# Terminase small subunit: what a two-helix minibinder needs at its helical face

The surface in question is a helical face of the terminase small subunit, a viral protein that helps package DNA. Nonpolar side chains run through its middle, with charged and polar ones around them. The binder is a 93-residue minibinder that lays two helices across this face.

Target, terminase small subunit: MPLTPKQEAFAQHYVKHGNKSDAYRHAYDTSKMADETIWVKANELSSHGKVSVRIEDLKKELSDKELYTLEESVRGDKKLIERYEKALDVLQDENSTEKQLDVAKRTIRFIGSHGYNSARDRLAKQHGHFEKDNRQKTLPPRQIIDKSDYKNKVQD

Starting binder: SLEAKIAALRKEIREVQEEIETVKEFKKIQQRYIKKLSKSTNPKTKALNQEIMAILREHVEGSKEALAINRELLGMLRERLAAAIRELEAARQ

Predicted structure:
Amino acid sequence: MPLTPKQEAFAQHYVKHGNKSDAYRHAYDTSKMADETIWVKANELSSHGKVSVRIEDLKKELSDKELYTLEESVRGDKKLIERYEKALDVLQDENSTEKQLDVAKRTIRFIGSHGYNSARDRLAKQHGHFEKDNRQKTLPPRQIIDKSDYKNKVQD
Amino acid sequence: SLEAKIAALRKEIREVQEEIETVKEFKKIQQRYIKKLSKSTNPKTKALNQEIMAILREHVEGSKEALAINRELLGMLRERLAAAIRELEAARQ
């Protein structure tokens, strides 16, 4: 028996994005459900015989693409870029409220620091991964960048 | 498995290459808006513009540093990939 459209939507979303509860929210009406109920239902659904088989089939079909596809990575980056530019536009708009300006400032700080923090975390993982002992190659942690942290102790 | 190691390294290389392009785009945006704000003559936003330019200048420096880190990481991953490929080829002879 084929999956229902909601079951198929759940399986597809889960395999693509990796979060059972979000997949359940995507496929079903959860407007009257507590988060705990959603979590339970999502786990039950993912273990349901027909759905579980479909999930495994989808994972096999996408094994070469991994859970983060190139398409999803590019689309996510475009959304971050769009949000960043929109926040900058809000900061330049004379009609923006004080609340809108505050949100926009927080947005540019969060998004603008992402590339640096991500690069630093990746390098730290590689040093730990390559050197089990780590006595000679462990990098010191770097602080999260904000306007008070112009100078950083960690060098390239 | 050596084949699994090679596949993982290729995946990491693609991810780092993609991140380099994303950071380049953010840096370009940051520099463009610094330039735009520096030309503004609106007295109502002058203090805010100075604050935002300071934030963006900090992020330009962070973006430059991120590019340097990612390029270093890319070199390290490519060396590991080459070594793993040589090891696989040697094992198959």
């Amino acid at each position: 028996m084929p999956l229902t459209p909601k079951q198929e939507a759940f399986a597809q979303h889960y395999v693509k994005h990796g979060n059972k509860s979000d997949a359940y929210r995507h496929a079903y009406d959860t407007s009257k459900m507590a988060d705990e109920t959603i979590w339970v239902k999502a786990n039950e659904l993912s273990s349901h015989g027909k759905v579980s088989v479909r999930i495994e089939d989808l994972k096999k079909e996408l094994s070469d693409k991994e859970l983060y596809t190139l398409e999803e990575s590019v689309r996510g980056d475009k959304k971050l870029i769009e949000r960043y530019e929109k926040a900058l536009d809000v900061l330049q708009d004379e009609n923006s409220t004080e609340k809108q300006l505050d949100v926009a400032k927080r947005t540019i700080r969060f998004i603008g620091s992402h590339g640096y923090n991500s690069a630093r975390d990746r390098l730290a993982k590689q040093h730990g991964h390559f050197e089990k002992d780590n006595r000679q190659k462990t990098l010191p942690p770097r602080q999260i960048i904000d306007k008070s942290d112009y100078k950083n102790k960690v060098q390239d | 498995s050596l084949e699994a190691k090679i596949a993982a390294l290729r995946k990491e290389i693609r991810e780092v290459q993609e991140e380099i392009e994303t950071v380049k785009e953010f840096k370009k945006i940051q520099q463009r808006y610094i330039k735009k704000l520096s030309k503004s003559t609106n007295p109502k936003t002058k203090a805010l513009n100075q604050e935002i330019m300071a934030i963006l200048r900090e992020h330009v420096e962070g973006s430059k540093e991120a590019l340097a880190i990612n390029r270093e990481l890319l070199g390290m991953l490519r060396e590991r990939l080459a070594a793993a490929i040589r090891e696989l080829e040697a094992a198959r002879q």

Structures and outcomes here are all computed: every verdict on binding comes from a predicted interface, not from a measurement.

In the starting model, helix 1 of the binder sets F26 against L80, I81, Y84 and I111 of the target, while T22 hydrogen-bonds to D77 and Y33 to D89. Helix 2 lays L48, I52, I55, L56, I69 and L73 along the target's L88 to Q126 stretch, and E51 forms a salt bridge with K105. Each variant below starts from the best design so far.

## 1. E19A and R80N

Both changes shorten a charged side chain. Binder E19, on helix 1, packs on target R122. Binder R80, near the end of helix 2, hydrogen-bonds to Q126.

This variant scores above the starting design and becomes the best design so far. Yet A19 only grazes R122, N80 only grazes Q126, and K36 elsewhere loses its packing on Q92. The contacts don't explain the gain; they suggest only that neither original contact is essential.

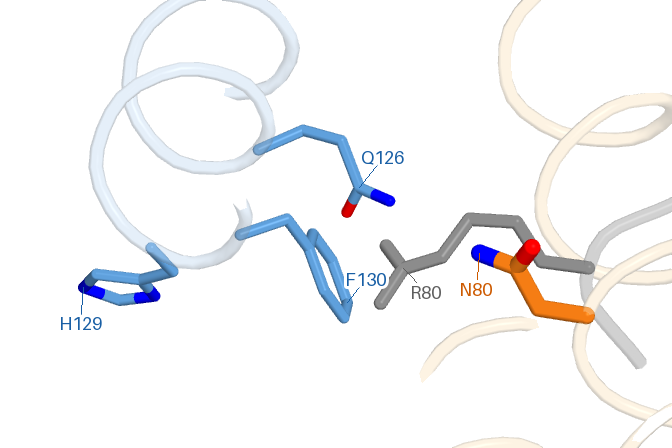
R80N, with the old side chain in gray, the new one in orange and target residues Q126, H129 and F130 in blue. In every panel, a dashed line is a polar contact in that particular model; the text goes by what most predictions agree on, which may be fewer bonds.

## 2. E12T, E58Q and N80S

E12 lightly touches Q126, E58 brushes Q143 and I144, and N80 sits loosely by Q126. All three changes give small or uncharged polar side chains.

Predicted binding is weaker, so the best design so far stays. T12 still grazes Q126, S80 moves its light contact to F130 and D133, and Q58 has no lasting partner. E18 gains hydrogen bonds to S73 and the backbone of V74, which evidently don't compensate. Losing E58's light contact may contribute, but the three changes can't be separated.

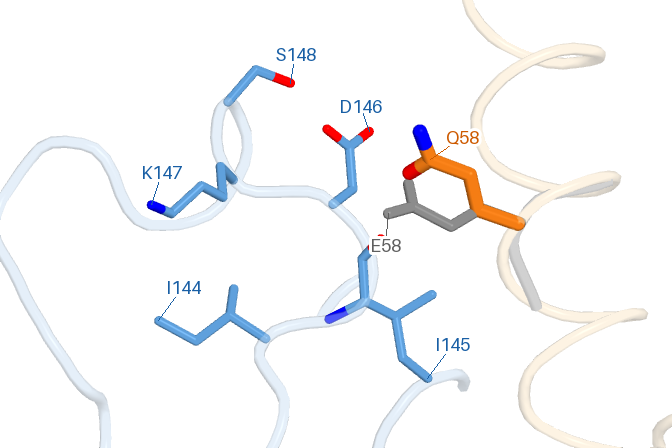
E58Q beside target residues I144, I145, D146, K147 and S148.

## 3. F26V, N42K and H59Y

F26 fills the space between L80, I81, Y84 and I111. N42, in the loop, hydrogen-bonds to E94. H59 hydrogen-bonds to Y84 and packs on R109 and G112.

The variant scores far below the best design so far, which is kept. K42 does form a salt bridge with E94, and Y59 packs on R109, G112 and S113, but the hydrogen bond to Y84 is gone. V26 reaches only Y84, and T22 no longer packs on D77. A likely contributor is size: valine is too small to fill phenylalanine's place.

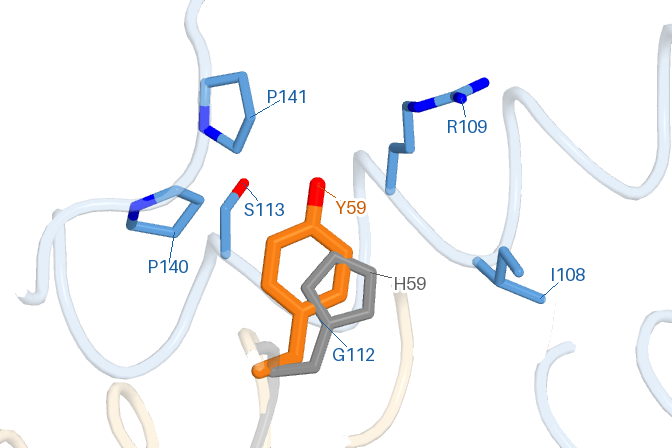
H59Y, with the old binder laid onto the new pose, near target residues I108, R109, G112, S113, P140 and P141.

## 4. E65A and I69D

These two changes sit one turn apart on helix 2. E65 packs on Y116; I69 packs on A119 and L123.

This pair is predicted to destabilize the complex, and the best design so far is unchanged. A65 still packs on Y116, but D69 keeps only L123 and loses A119. E18 again gains hydrogen bonds to S73 and the backbone of V74. The probable problem is a charged aspartate against nonpolar side chains, though E65A may also play a part.

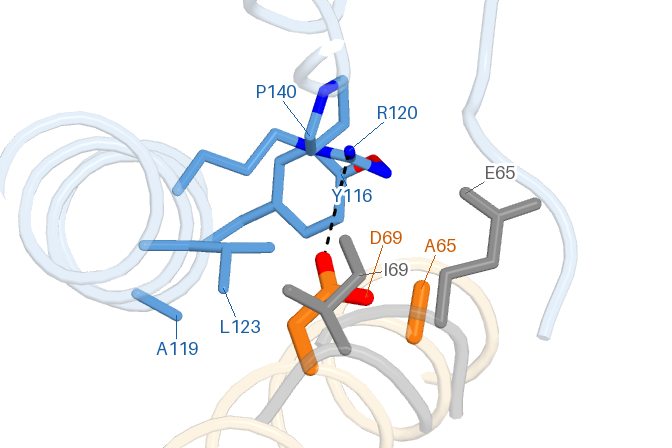
I69D and E65A among target residues Y116, A119, R120, L123 and P140.

## 5. V23I, E25Q and L73K

V23 packs on G115, E25 on I81, and L73 on R122 and Q126. The changes add a carbon, remove a charge and introduce a charge, in that order.

Predicted binding is weaker, and the best design so far stands. The binder shifts on the target: I23 now meets A119, Q25 stays on I81, and K73 lies against L123 and H127. K36 regains packing on Q92, while I69 loses A119. One plausible reason is that K73 brings positive charge to a region that already holds R122 and K125.

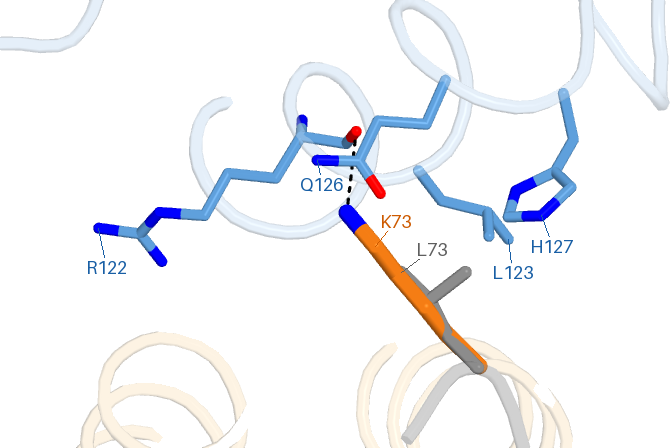
L73K near target residues R122, L123, Q126 and H127.

## 6. E3D, R32K and E51P

E3 has no lasting contact. R32 forms a salt bridge with E85, and E51 forms salt bridges with K105 and R109.

The variant scores below the best design so far, which carries on. D3 grazes H17 and G18, K32 keeps the salt bridge with E85, and K36 gains a hydrogen bond to Q92. P51, however, touches nothing steadily, and I55 loses its packing on I108. The likeliest culprit is proline, which removes the negative charge and fits poorly inside a helix.

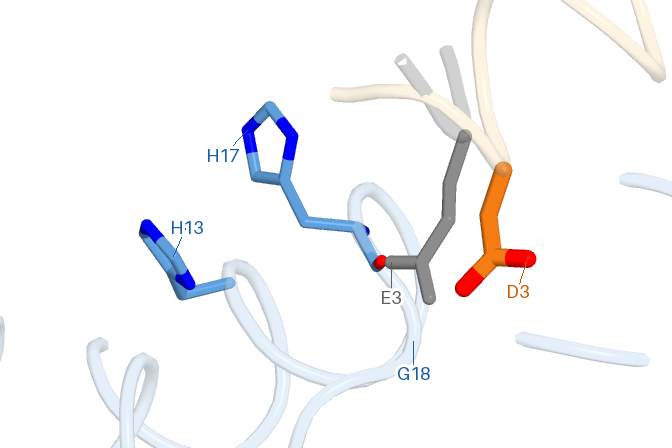
E3D near target residues H13, H17 and G18.

## 7. E3S, K11Q and F26W

E3 and K11 make no lasting contact. F26 packs on L80, I81, Y84 and I111, and tryptophan offers a larger aromatic ring there.

Predicted binding is weaker, so the changes are dropped. W26 packs on the same four residues, Q11 grazes E66, and S3 touches nothing steadily. E72 even gains a salt bridge with K137, and L73 gains packing on L123, but Q30 loses its hydrogen bond to Y84. Perhaps the bulkier ring crowds its surroundings; the contacts alone don't settle it.

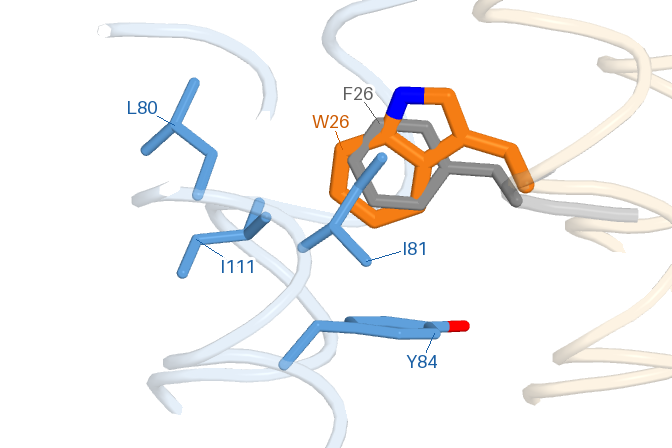
F26W against target residues L80, I81, Y84 and I111.

## 8. L37D, I69E and L73P

L37 packs on Q92, I69 on A119 and L123, and L73 on R122 and Q126. All three leucine or isoleucine side chains are replaced.

The variant is predicted to destabilize the complex, leaving the best design so far in place. The pose shifts. E69 gains a salt bridge with R120 and keeps L123, but loses A119. D37 only grazes Q92, and P73 packs on L123 alone. H59 picks up Y116 as E65 lets it go. Proline within helix 2 is a reasonable suspect, but the lost nonpolar side chains could matter as much.

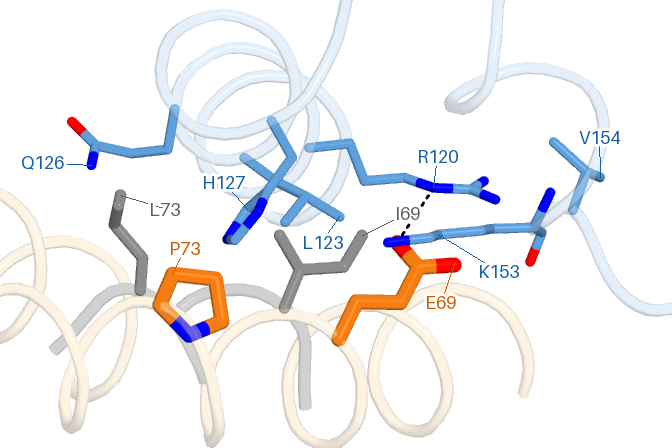
I69E and L73P, with the old binder laid onto the new pose, near target residues R120, L123, Q126, H127, K153 and V154.

## 9. L56K and H59F

L56 packs on L88. H59 hydrogen-bonds to Y84 and packs on R109 and G112. One change adds charge; the other replaces a polar ring with a nonpolar one.

The result is far below the best design so far, which remains. The model no longer places the binder reliably, so no new contacts can be read. A charged lysine in leucine's nonpolar position is a likely cause, with the loss of H59 a possible second.

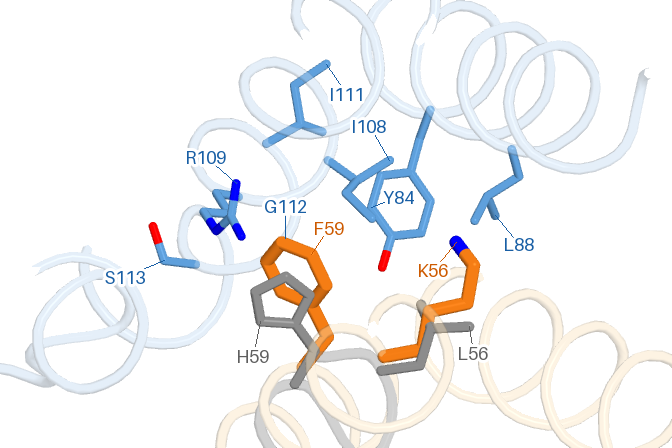
H59F and L56K, with the variant laid onto the earlier design's pose, near target residues Y84, L88, I108, R109, I111, G112 and S113.

## 10. F26L, Y33T, H59D and E65M

F26 and Y33 are the aromatic residues of helix 1; Y33 packs on L88 and Q92 and hydrogen-bonds to D89. H59 bonds to Y84, and E65 packs on Y116.

Predicted binding is much weaker, and the best design so far holds. The binder settles in a different pose. L26 packs on Y116 instead of its old partners. T33 touches L88 and L91 and hydrogen-bonds to Q92, but not D89. D59 keeps a hydrogen bond to Y84, while M65 has no steady contact. Losing aromatic bulk at both 26 and 33 may be what frees helix 1 to move.

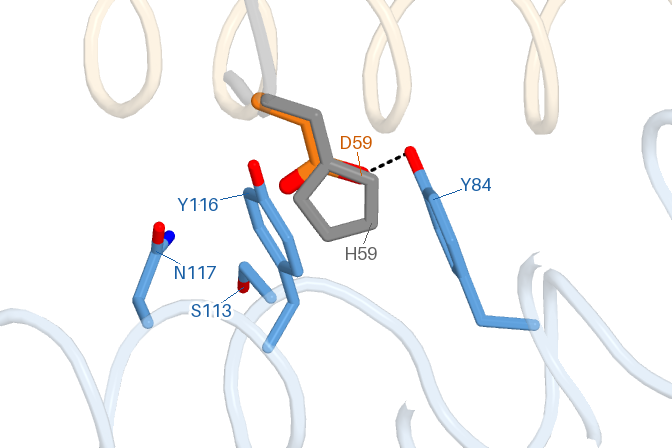
H59D, with the old binder laid onto the new pose, near target residues Y84, S113, Y116 and N117.

## 11. A19G, Q30Y, L48V and H59F

A19 barely meets R122. Q30 hydrogen-bonds to Y84 and packs on it, L48 packs on L101 and K105, and H59 has its own hydrogen bond to Y84.

The variant scores far below the best design so far, which is retained. Again there is no dependable pose and so no contacts to compare. Phenylalanine's side chain can't replace the hydrogen bond from H59, which may contribute, but four changes at once leave the cause open.

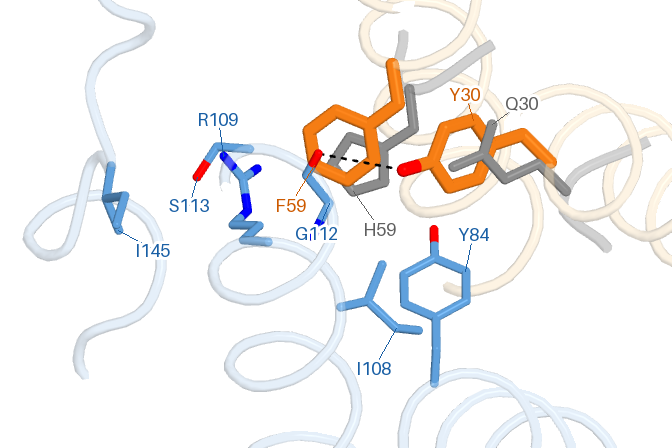
H59F and Q30Y near target residues Y84, I108, R109, G112, S113 and I145.

## 12. Q30L, E51K, L56I and E65P

Q30 bonds to Y84, E51 pairs with K105 and R109, L56 packs on L88, and E65 packs on Y116.

These changes are predicted to destabilize the complex severely, and none is carried forward. The binder's placement is too uncertain to interpret. A likely factor is K51, which would set positive charge against K105 and R109.

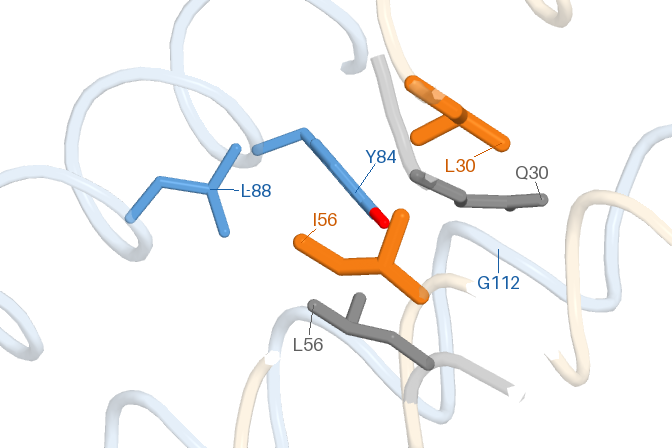
Q30L and L56I near target residues Y84, L88 and G112.

## 13. S1G, G62F and E65I

S1 touches nothing steadily. G62 has no side chain to offer and only skims Y116 and Q143. E65 packs on Y116.

Predicted binding is stronger, and this variant becomes the best design so far. F62 packs on S113, Y116 and Q143, I65 stays on Y116, and G1 grazes G18. E12 and K36 gain hydrogen bonds to Q126 and Q92. The natural inference is that F62 fills space glycine left empty, although I65 may share the credit.

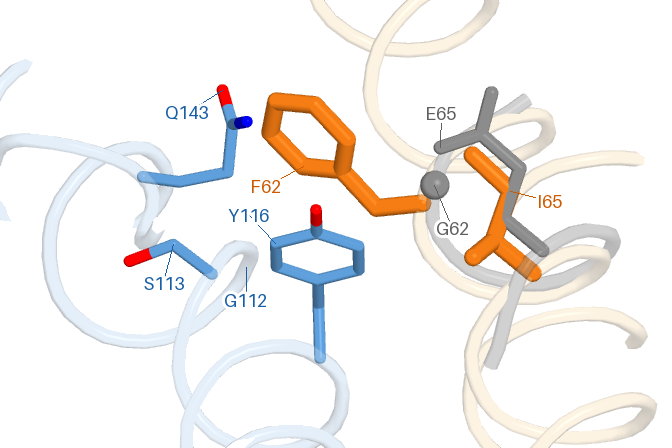
G62F and E65I near target residues G112, S113, Y116 and Q143.

## 14. T22V, F26L, Q30L and F62R

T22 hydrogen-bonds to D77 and Q30 to Y84. F26 packs on L80, I81, Y84 and I111, and F62 on S113, Y116 and Q143.

The variant falls far below the best design so far, which stays. No trustworthy pose emerges. Neither V22 nor L30 has a side chain that can hydrogen-bond, so two polar anchors of helix 1 are probably lost, alongside both phenylalanines.

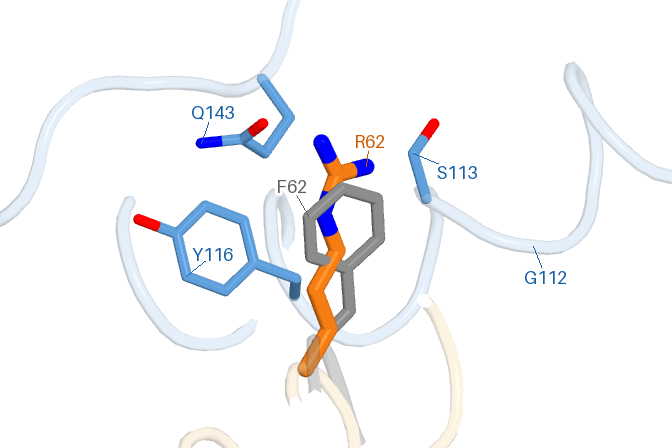
F62R, with the variant laid onto the earlier design's pose, near target residues G112, S113, Y116 and Q143.

## 15. T45R, H59N, I65M and L73V

T45 has no steady contact. H59 hydrogen-bonds to Y84 and packs on G112, I65 packs on Y116, and L73 packs on R122 and Q126.

This variant scores above the best design so far and replaces it. R45 hydrogen-bonds to the backbone of L91 and packs on Q92. N59 keeps Y84 and adds a hydrogen bond to the backbone of I108. M65 stays on Y116, and V73 packs on R122 and L123. E12 trades its hydrogen bond to Q126 for a salt bridge with K125, while R14 loses its contacts with E66 and L70. The new polar contacts of R45 and N59 probably help, but their shares can't be divided.

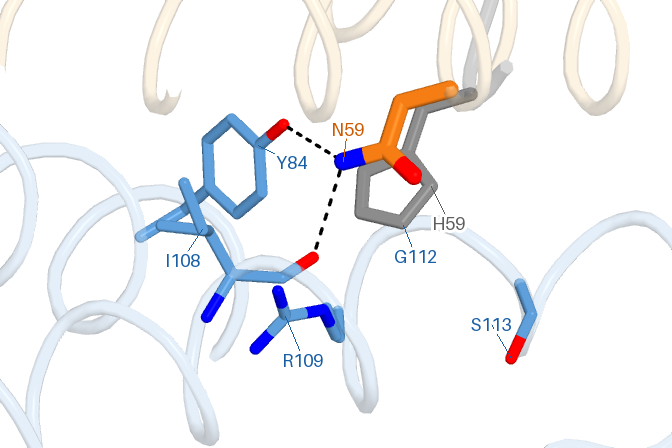
H59N near target residues Y84, I108, R109, G112 and S113.

## The overall best

The last variant is the best overall, and it scores far above the starting design.

Final binder: GLEAKIAALRKEIREVQEAIETVKEFKKIQQRYIKKLSKSTNPKRKALNQEIMAILRENVEFSKMALAINREVLGMLRENLAAAIRELEAARQ

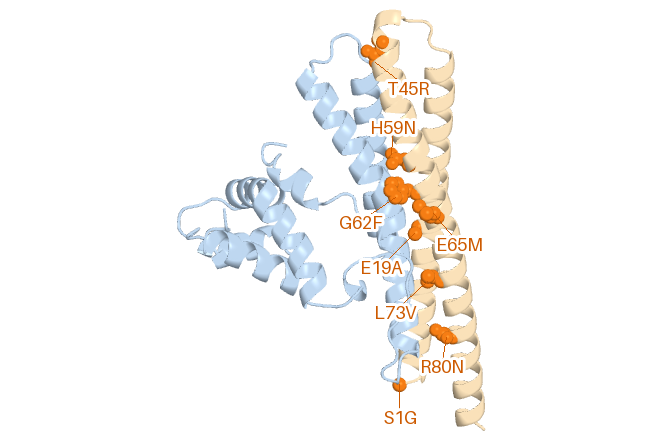
The whole final complex, with the target in pale blue, the binder in pale orange and the side chains that differ from the start as orange spheres.

## What this target wants from a binder

The predictions favor a nonpolar core framed by specific polar contacts. On helix 1, keep F26 against L80, I81, Y84 and I111: valine, leucine and tryptophan all appear in weaker variants, though never alone. Keep T22 for D77, Q30 for Y84 and Y33 for D89.

On helix 2, L56 and I69 call for nonpolar side chains, and acids at 69 fare poorly even when one finds R120. Position 73 accepts leucine or valine; lysine and proline there coincide with weaker predictions. Position 62 favors phenylalanine near Y116, and 65 tolerates glutamate, isoleucine or methionine.

For polar contacts, E51 suits K105 and R109, R45 reaches the backbone of L91, and 59 does best with histidine or asparagine. Hydrogen bonding to Y84 isn't sufficient at 59, since D59 keeps it in a much weaker variant.

Avoid proline inside helix 2, lysine facing K105 and R109, and charge in the nonpolar core. Most of these changes came in groups, so treat each lesson as a lead to test singly.